Minibinder design against a Pseudomonadaceae protease

The target is a predicted secreted Zn-dependent protease from Pseudomonadaceae.

Target sequence: MLLASHQAKAKPVTDFELQHYEVTGSTIAEIKRSMAKKSPIRTGNKGFGGVTVWSLDTTYTTVETPDGGCEVRDPKVFLKVKIVLPKLRPGPRLSRQARAEWERFLGALRAHEMLHAKNGLYTAETIEKRMTNLRTKVSCHRTKEVLNQGSQALISNITQRDRDMDRDTRHGETQGAYLDDRVDLHQQAVRR

Starting binder: MEEKEIEVSIDGKEWIKVKAPINFESLLELAKEILPKEDDFGVLFFRYRKDDDLPHIFMVPIF

Predicted complex (target, then binder):
Amino acid sequence: MLLASHQAKAKPVTDFELQHYEVTGSTIAEIKRSMAKKSPIRTGNKGFGGVTVWSLDTTYTTVETPDGGCEVRDPKVFLKVKIVLPKLRPGPRLSRQARAEWERFLGALRAHEMLHAKNGLYTAETIEKRMTNLRTKVSCHRTKEVLNQGSQALISNITQRDRDMDRDTRHGETQGAYLDDRVDLHQQAVRR
Amino acid sequence: MEEKEIEVSIDGKEWIKVKAPINFESLLELAKEILPKEDDFGVLFFRYRKDDDLPHIFMVPIF
């Protein structure tokens, strides 16, 4: 076993992009309304703070083996992830309570969207592992068909998990990705 | 960007031919147009290579 083959673990080529849309407001209630208007995320009856999109591409070569089988060579997986989150425009001063709530919300929202990104990475890593050092006892034509069908099935299954997660957490609300505008009442009660 | 003839599928089984630039943003906009608006999430499979060159671009829009 060569040291280079032991030390070189295949990793997907990952392109990560974070994009923002701007929101405004001097209270949490105002920020919530701004998000509803400005969010690029449309789902009919649902408003969401953020979104994650990911895509995969794969390349590899094959070599026929003397026994009629196939060896997969040089697998590469390309993952692109795009996350879109709100960004508060610098300007009107928030109360201390409103700023804390905004920052708590943004952290929870980012963490929720990162779960979707992690599913994309898991998918990419799984596909690359399946192809790494793969040798089959069927033709290369059949080997490519099986790999393609398996990758499509995996992507569909992981996408269903993403869909179920967002349904079950209400797009992260159960994980804290919601804005609680009751902090605005504290502003009225304690602010000088 | 130059458009290419590509094949797209929502289920990986039935494929239709379209012309589109091959880049992330253009394919994402195509996915938003093709996927049912009632669904919050979906996947659109793409393929634009032929024969034994079977790598595909997969797009997984999460709306």
């Amino acid at each position: 076993m060569l040291l280079a083959s032991h030390q070189a673990k295949a990793k997907p080529v990952t392109d990560f992009e974070l994009q923002h849309y701007e929101v405004t407001g001097s209270t949490i209630a105002e920020i919530k309304r701004s998000m509803a208007k400005k969010s690029p995320i449309r789902t009919g009856n649902k408003g969401f703070g953020g979104v994650t999109v990911w895509s995969l591409d794969t390349t590899y070569t094959t070599v026929e083996t003397p026994d009629g089988g196939c060896e997969v060579r040089d697998p590469k997986v390309f993952l692109k992830v795009k996350i879109v989150l709100p960004k508060l425009r610098p300007g009107p001063r928030l109360s201390r309570q409103a700023r804390a709530e905004w920052e708590r919300f943004l952290g929870a929202l980012r963490a929720h969207e990162m779960l979707h990104a992690k599913n994309g990475l898991y998918t990419a890593e799984t596909i690359e592992k399946r192809m790494t050092n793969l040798r089959t006892k069927v033709s290369c034509h059949r080997t490519k068909e099986v790999l393609n069908q398996g990758s499509q099935a995996l992507i569909s299954n992981i996408t269903q998990r993403d869909r179920d997660m967002d349904r079950d957490t209400r797009h992260g609300e159960t994980q804290g990705a919601y804005l609680d505008d009751r902090v605005d009442l504290h502003q009225q009660a304690v602010r000088r | 960007m130059e458009e290419k003839e590509i094949e797209v599928s929502i289920d990986g089984k039935e494929w239709i031919k379209v012309k589109a630039p091959i880049n992330f943003e253009s394919l994402l906009e195509l996915a938003k147009e093709i996927l049912p608006k009632e669904d919050d999430f979906g996947v659109l499979f793409f393929r634009y290579r032929k024969d034994d060159d079977l790598p595909h671009i997969f797009m997984v829009p999460i709306f």

All structures and binding changes here come from a computational model of the interface, not from measurement.

1. The first mutant combines L27R and I57L. Binder L27, on helix 1, has no steady contact, while I57, on strand 4, rests against target D57. The pair is predicted to improve binding and becomes the baseline. R27 forms a salt bridge with target D57 and a hydrogen bond to S55, and L57 meets target I155. An arginine probably suits that aspartate better than a hydrocarbon does.

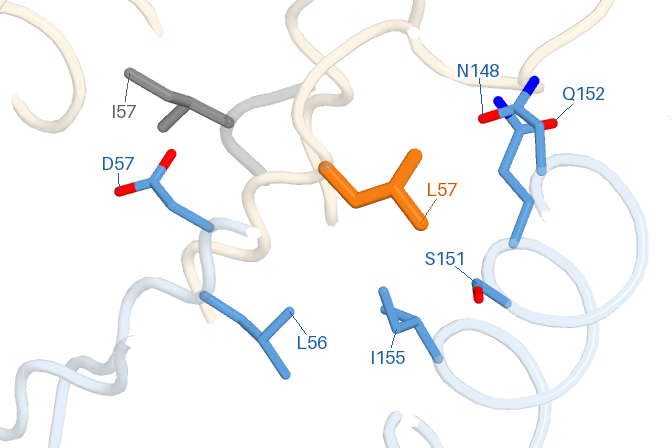
I57L near target D57, Q152 and I155, with the old side chain gray, the new one orange and target residues blue. Each close-up shows one of several predicted models, with close polar atoms joined by dashes; the text goes by what most predictions agree on, which may be fewer bonds.

2. D52Q and I62Q replace residues that graze target K144 and V51 to V53, respectively. Predicted binding is about the same, and the baseline stays. Q52 has no steady partner; Q62 touches target H116 and hydrogen-bonds to D166, without evident net benefit.

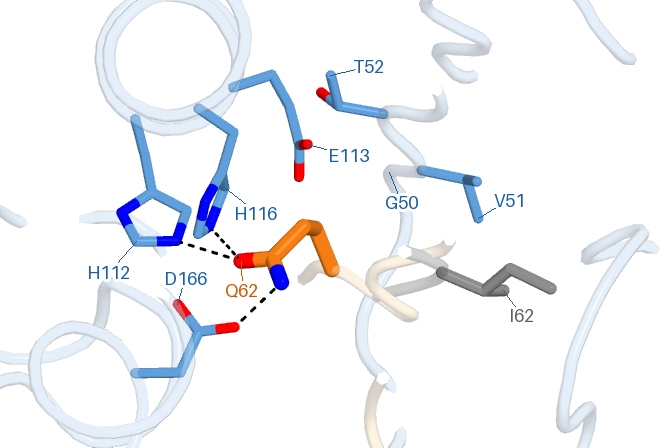
I62Q near target H116 and D166, with the old binder laid onto the new pose.

3. V43F enlarges a strand 3 residue lying against target I155 and T159, and M59V shortens one against target W54. The mutant is predicted to impair binding and is dropped. F43 contacts target S156 and T159, while V59 only brushes target W54 and S55. Reduced hydrophobic packing may be responsible.

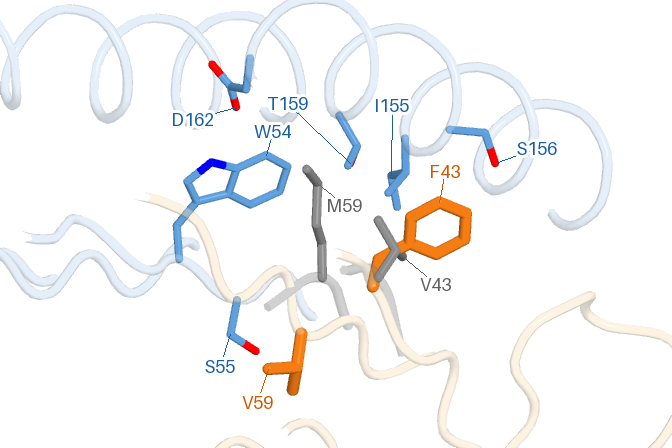
M59V and V43F near target W54, I155, S156 and T159.

4. Next come L54D, P55N, V60I and P61M. Binder L54 contacts target Y60 and L147, P55 contacts target N148, and V60 and P61 skim target T52 to W54. Together the substitutions are predicted to improve binding, and all are kept. D54 and N55 touch only lightly, but I60 packs against target W54 and I155, and M61 against target V53. Backbone hydrogen bonds join binder 58, 60 and 62 to target L56, W54 and T52. Removing proline, which lacks a backbone NH, plausibly helps the strands pair.

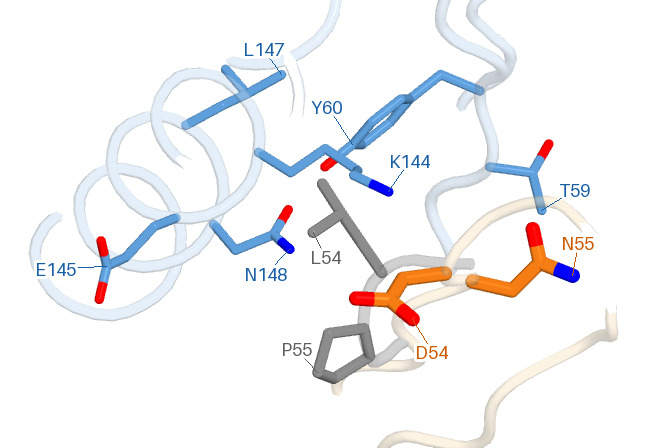
L54D and P55N near target Y60, L147 and N148.

5. G12A alters a loop glycine that grazes target Q152, and F63A removes a ring resting on target I41 and V51. This is predicted to improve binding, and both carry forward. A12 packs against target Q152. A63 touches target H116 and pairs with the T52 backbone, while binder F58 loses its backbone bond to target L56. Strand 4 appears to slide by one residue, perhaps into a better fit.

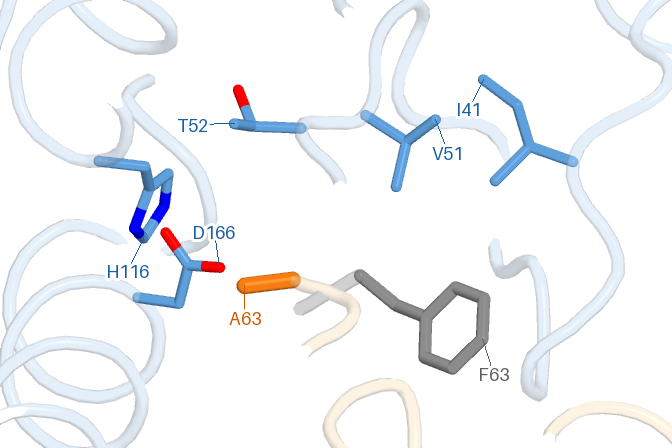
F63A near target I41, V51, T52 and H116.

6. This mutant carries F24W, D39Y, D54V and I62M. F24 sits on target V53, S55, K80 and K82, D39 pairs with target R163, D54 grazes target Y60, and I62 contacts target V53. The set is predicted to impair binding greatly and is discarded. W24 keeps most of its neighbors, but the other three hardly make contact and the pose shifts. The bulkier ring and the lost salt bridge could both contribute.

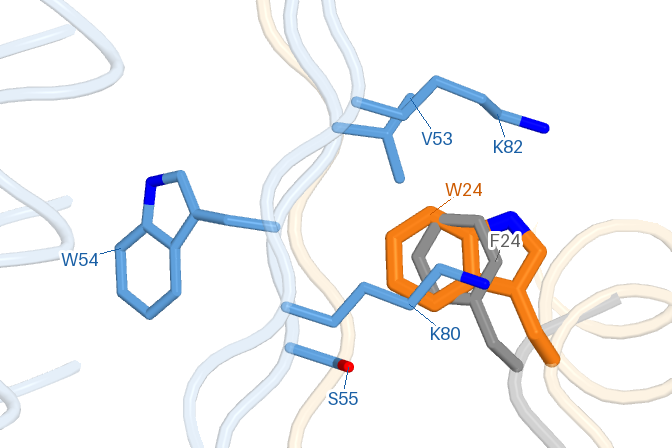
F24W near target V53, S55, K80 and K82.

7. D39G and D40G remove loop acids that engage target R163, F48 and H171. They come with F58K, beside target D57, and M59A, whose methionine touches target W54 to L56 and I155. Predicted binding changes little, so the baseline stands. Those side-chain contacts largely vanish, but A59 keeps its backbone bonds, and binder H56 gains a hydrogen bond to target Y60. Backbone pairing may matter more here than side-chain size.

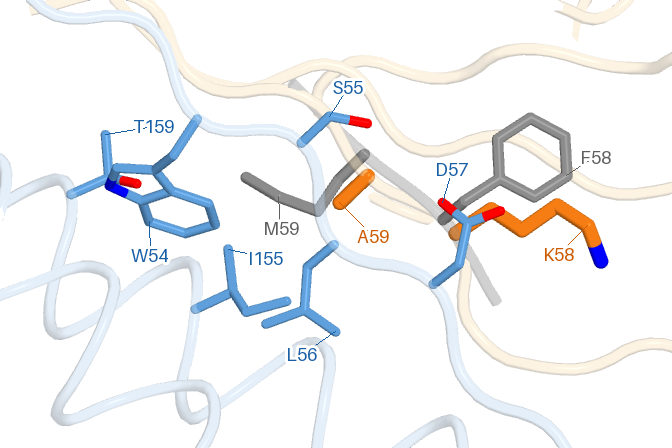
M59A and F58K along target W54 to D57.

8. F41K replaces a loop ring lying on target T159, D162 and R163, and M59V shortens the methionine against target W54 to L56 and I155. The mutant is predicted to improve binding and becomes the baseline. K41 makes a salt bridge with target D166 and a backbone hydrogen bond to R163, while V59 retains target L56 and I155. Lysine likely suits this acidic stretch of helix, though its effect is not isolated.

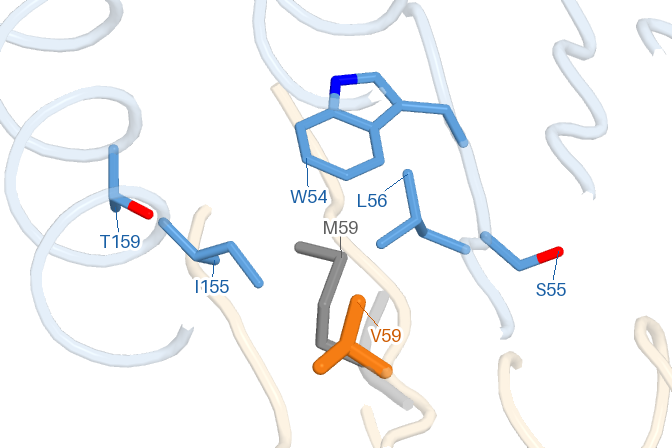
M59V near target W54, L56 and I155.

9. F24L and F58T replace two rings, one covering target V53 to S55, K80 and K82, the other touching target D57. They are predicted to impair binding severely, and neither is kept. T58 hydrogen-bonds to target D57, but L24 scarcely reaches target S55 and K80. Since mutant 7 tolerates losing F58, position 24 is the likelier cause.

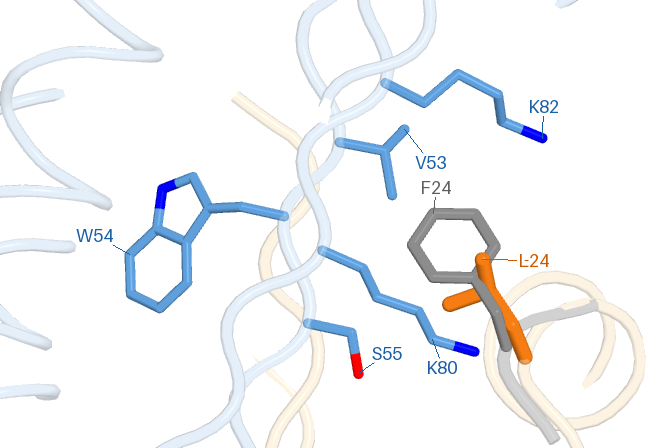
F24L near target V53 to S55, K80 and K82.

10. F24M changes the same helix ring, alongside L57S at a residue touching target Q152 and paired with T58. This too is predicted to impair binding greatly and is set aside. M24 keeps its neighbors except target K82, and S57 retains only the backbone bond. A flexible chain may replace a flat ring poorly, although the lost leucine packing could also count.

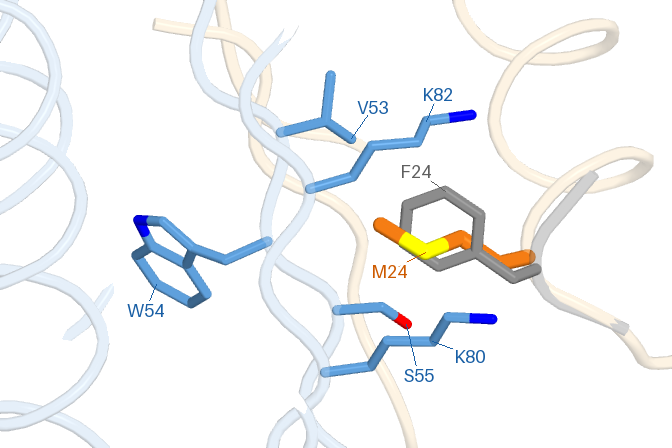
F24M near target V53 to S55, K80 and K82.

11. L28E changes a helix residue resting on target V53, and R49V one without a steady contact. Predicted binding stays about level, and the baseline is retained. V49 remains unengaged, while E28 still touches target V53 and adds a salt bridge to K82. The cost of desolvating the charges may offset that bridge.

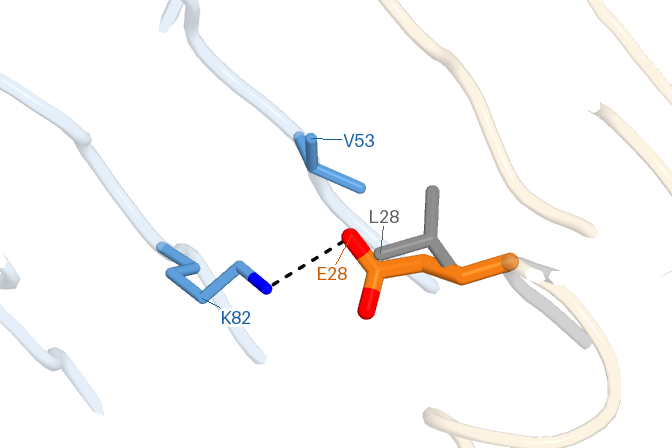
L28E near target V53 and K82.

12. N55P replaces a residue hydrogen-bonded to target Y60, and V59M one touching target L56 and I155. The pair is predicted to leave binding much as it is and is not adopted. P55 loses the hydrogen bonds but contacts target Y60 and K144, and M59 regains target W54 and S55. Gains and losses may cancel.

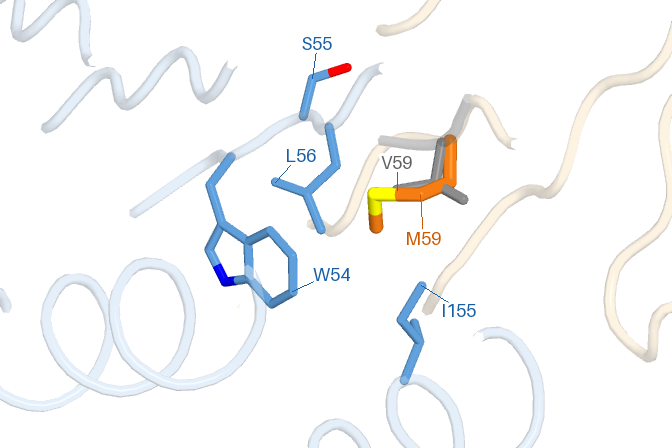
V59M near target W54 to L56 and I155.

13. E25L, D40I, L57I and V59S arrive together. E25 forms a salt bridge with target K82, and D40 bonds to the target R42 backbone. L57 and V59 pair with target T58 and L56 and touch Q152 and I155. The combination is predicted to impair binding greatly and is dropped. The model cannot place this mutant reliably, so no new contacts are available to explain the result.

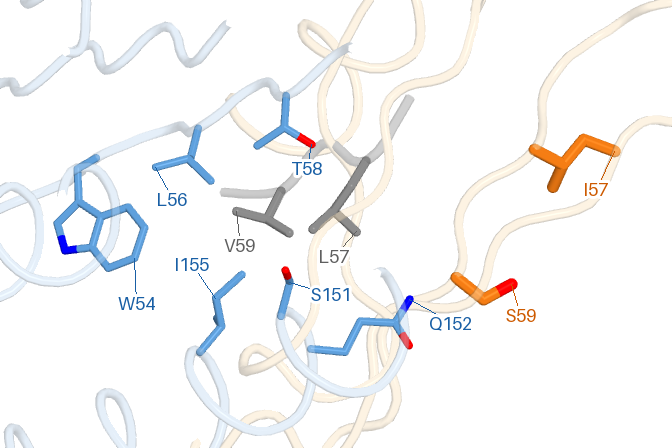
L57I and V59S near target L56, T58, Q152 and I155, with the mutant laid onto the baseline pose.

14. M61W and I62L alter strand 4, where M61 touches target W54 and T159 and I62 touches target V53. Predicted to impair binding, they are not kept. Both retain their partners, and W61 adds target D162 and R163, so the contacts do not explain the decline.

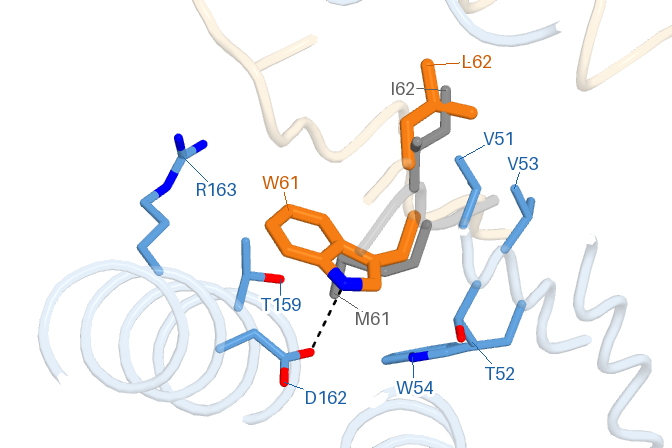
M61W and I62L near target V53, W54, T159 and D162.

15. D54H changes a residue whose backbone bonds to target N148, and I60M one lying across target V53 and S55. The result is predicted to impair binding sharply, leaving the baseline in place. H54 moves to target T61, M60 loses target V53, and binder V59 stops packing against target L56. Losing the branched isoleucine may loosen the strand, but the loop substitution could matter too.

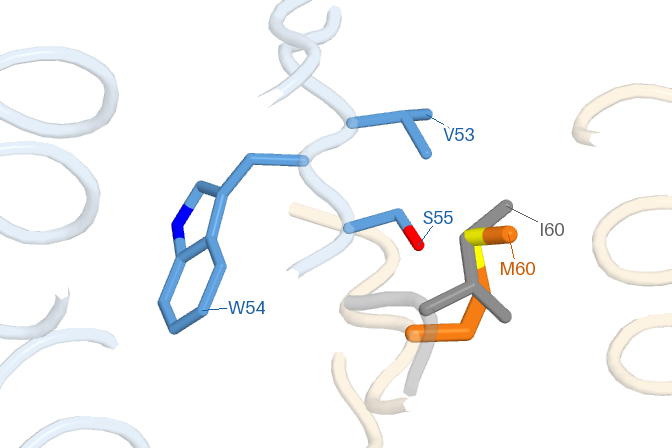
I60M near target V53, W54 and S55.

16. D40Y replaces the acid beside target R42, and A63H enlarges a residue paired with target T52 and touching H116 and D162. These are predicted to impair binding greatly and are discarded. Y40 only grazes target I41 and R42, whereas H63 adds hydrogen bonds to target W54, H116 and D162. Crowding at the terminus or weaker loop contact might outweigh those bonds.

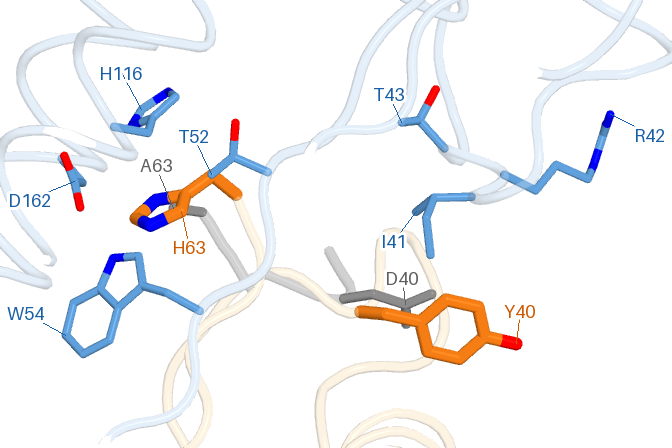
A63H and D40Y near target R42, T52, W54, H116 and D162.

17. In R27M, K32R, E38S and M61F, the outgoing R27 bridges to target D57, K32 and E38 skim target I41, T43 and G44, and M61 contacts target W54 and T159. Predicted binding is roughly unchanged, and the baseline stays. The pose shifts: M27 and S38 lack steady contacts, R32 hydrogen-bonds to target P40, and F61 meets target V53. New contacts around target P40 may compensate for those lost.

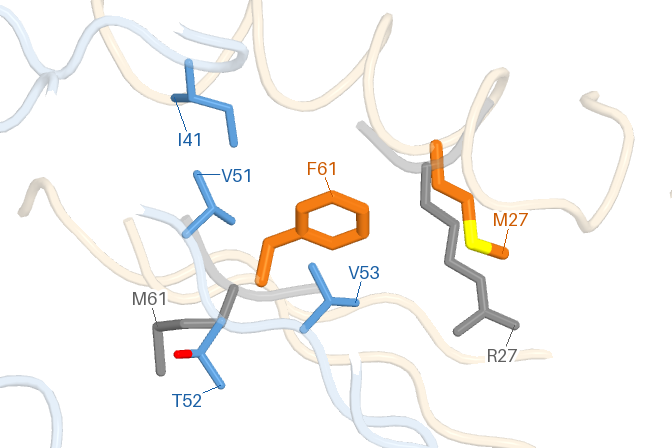
M61F and R27M near target I41 and V51 to V53, with the old binder laid onto the new pose.

The best design is mutant 8, which also inherits the substitutions of mutants 1, 4 and 5. Together they are predicted to improve binding greatly over the start, and the interface is modelled with confidence.

Final binder: MEEKEIEVSIDAKEWIKVKAPINFESRLELAKEILPKEDDKGVLFFRYRKDDDDNHLFVIMIA

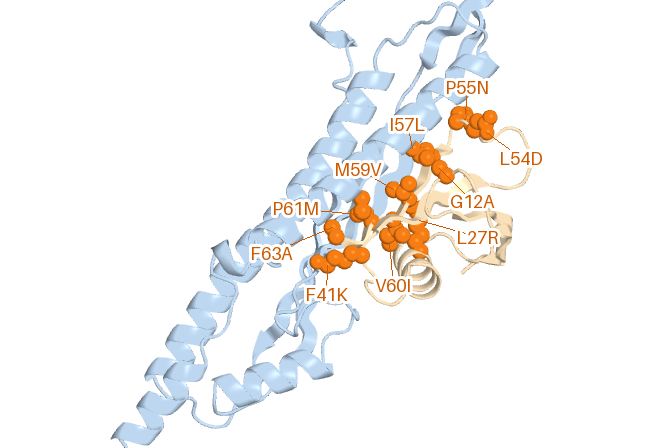
The final complex, with the target pale blue, the binder pale orange and side chains that differ from the start as orange spheres.

The predictions favor a binder that pairs along the target's strand, with the backbones of binder 55, 57, 59, 61 and 63 bonded to target Y60, T58, L56, W54 and T52. Modest hydrophobic side chains suit this segment: leucine at 57, valine or methionine at 59, isoleucine at 60 and 62, methionine at 61 and alanine at 63. Binder A12, V43 and F45 cover Q152 and I155 on the target's helix.

On the binder's helix, the predictions favor phenylalanine at 24, over target V53 to S55, K80 and K82. They also favor positive charges at binder 27 and 41, facing target D57 and D166, whereas binder 28 and 58 appear more tolerant. They argue against replacing F24, putting bulky rings at 43 or 63 or tryptophan at 61, and assuming that added contacts mean a better design. Because every mutant combines substitutions, these preferences for single positions remain inferences.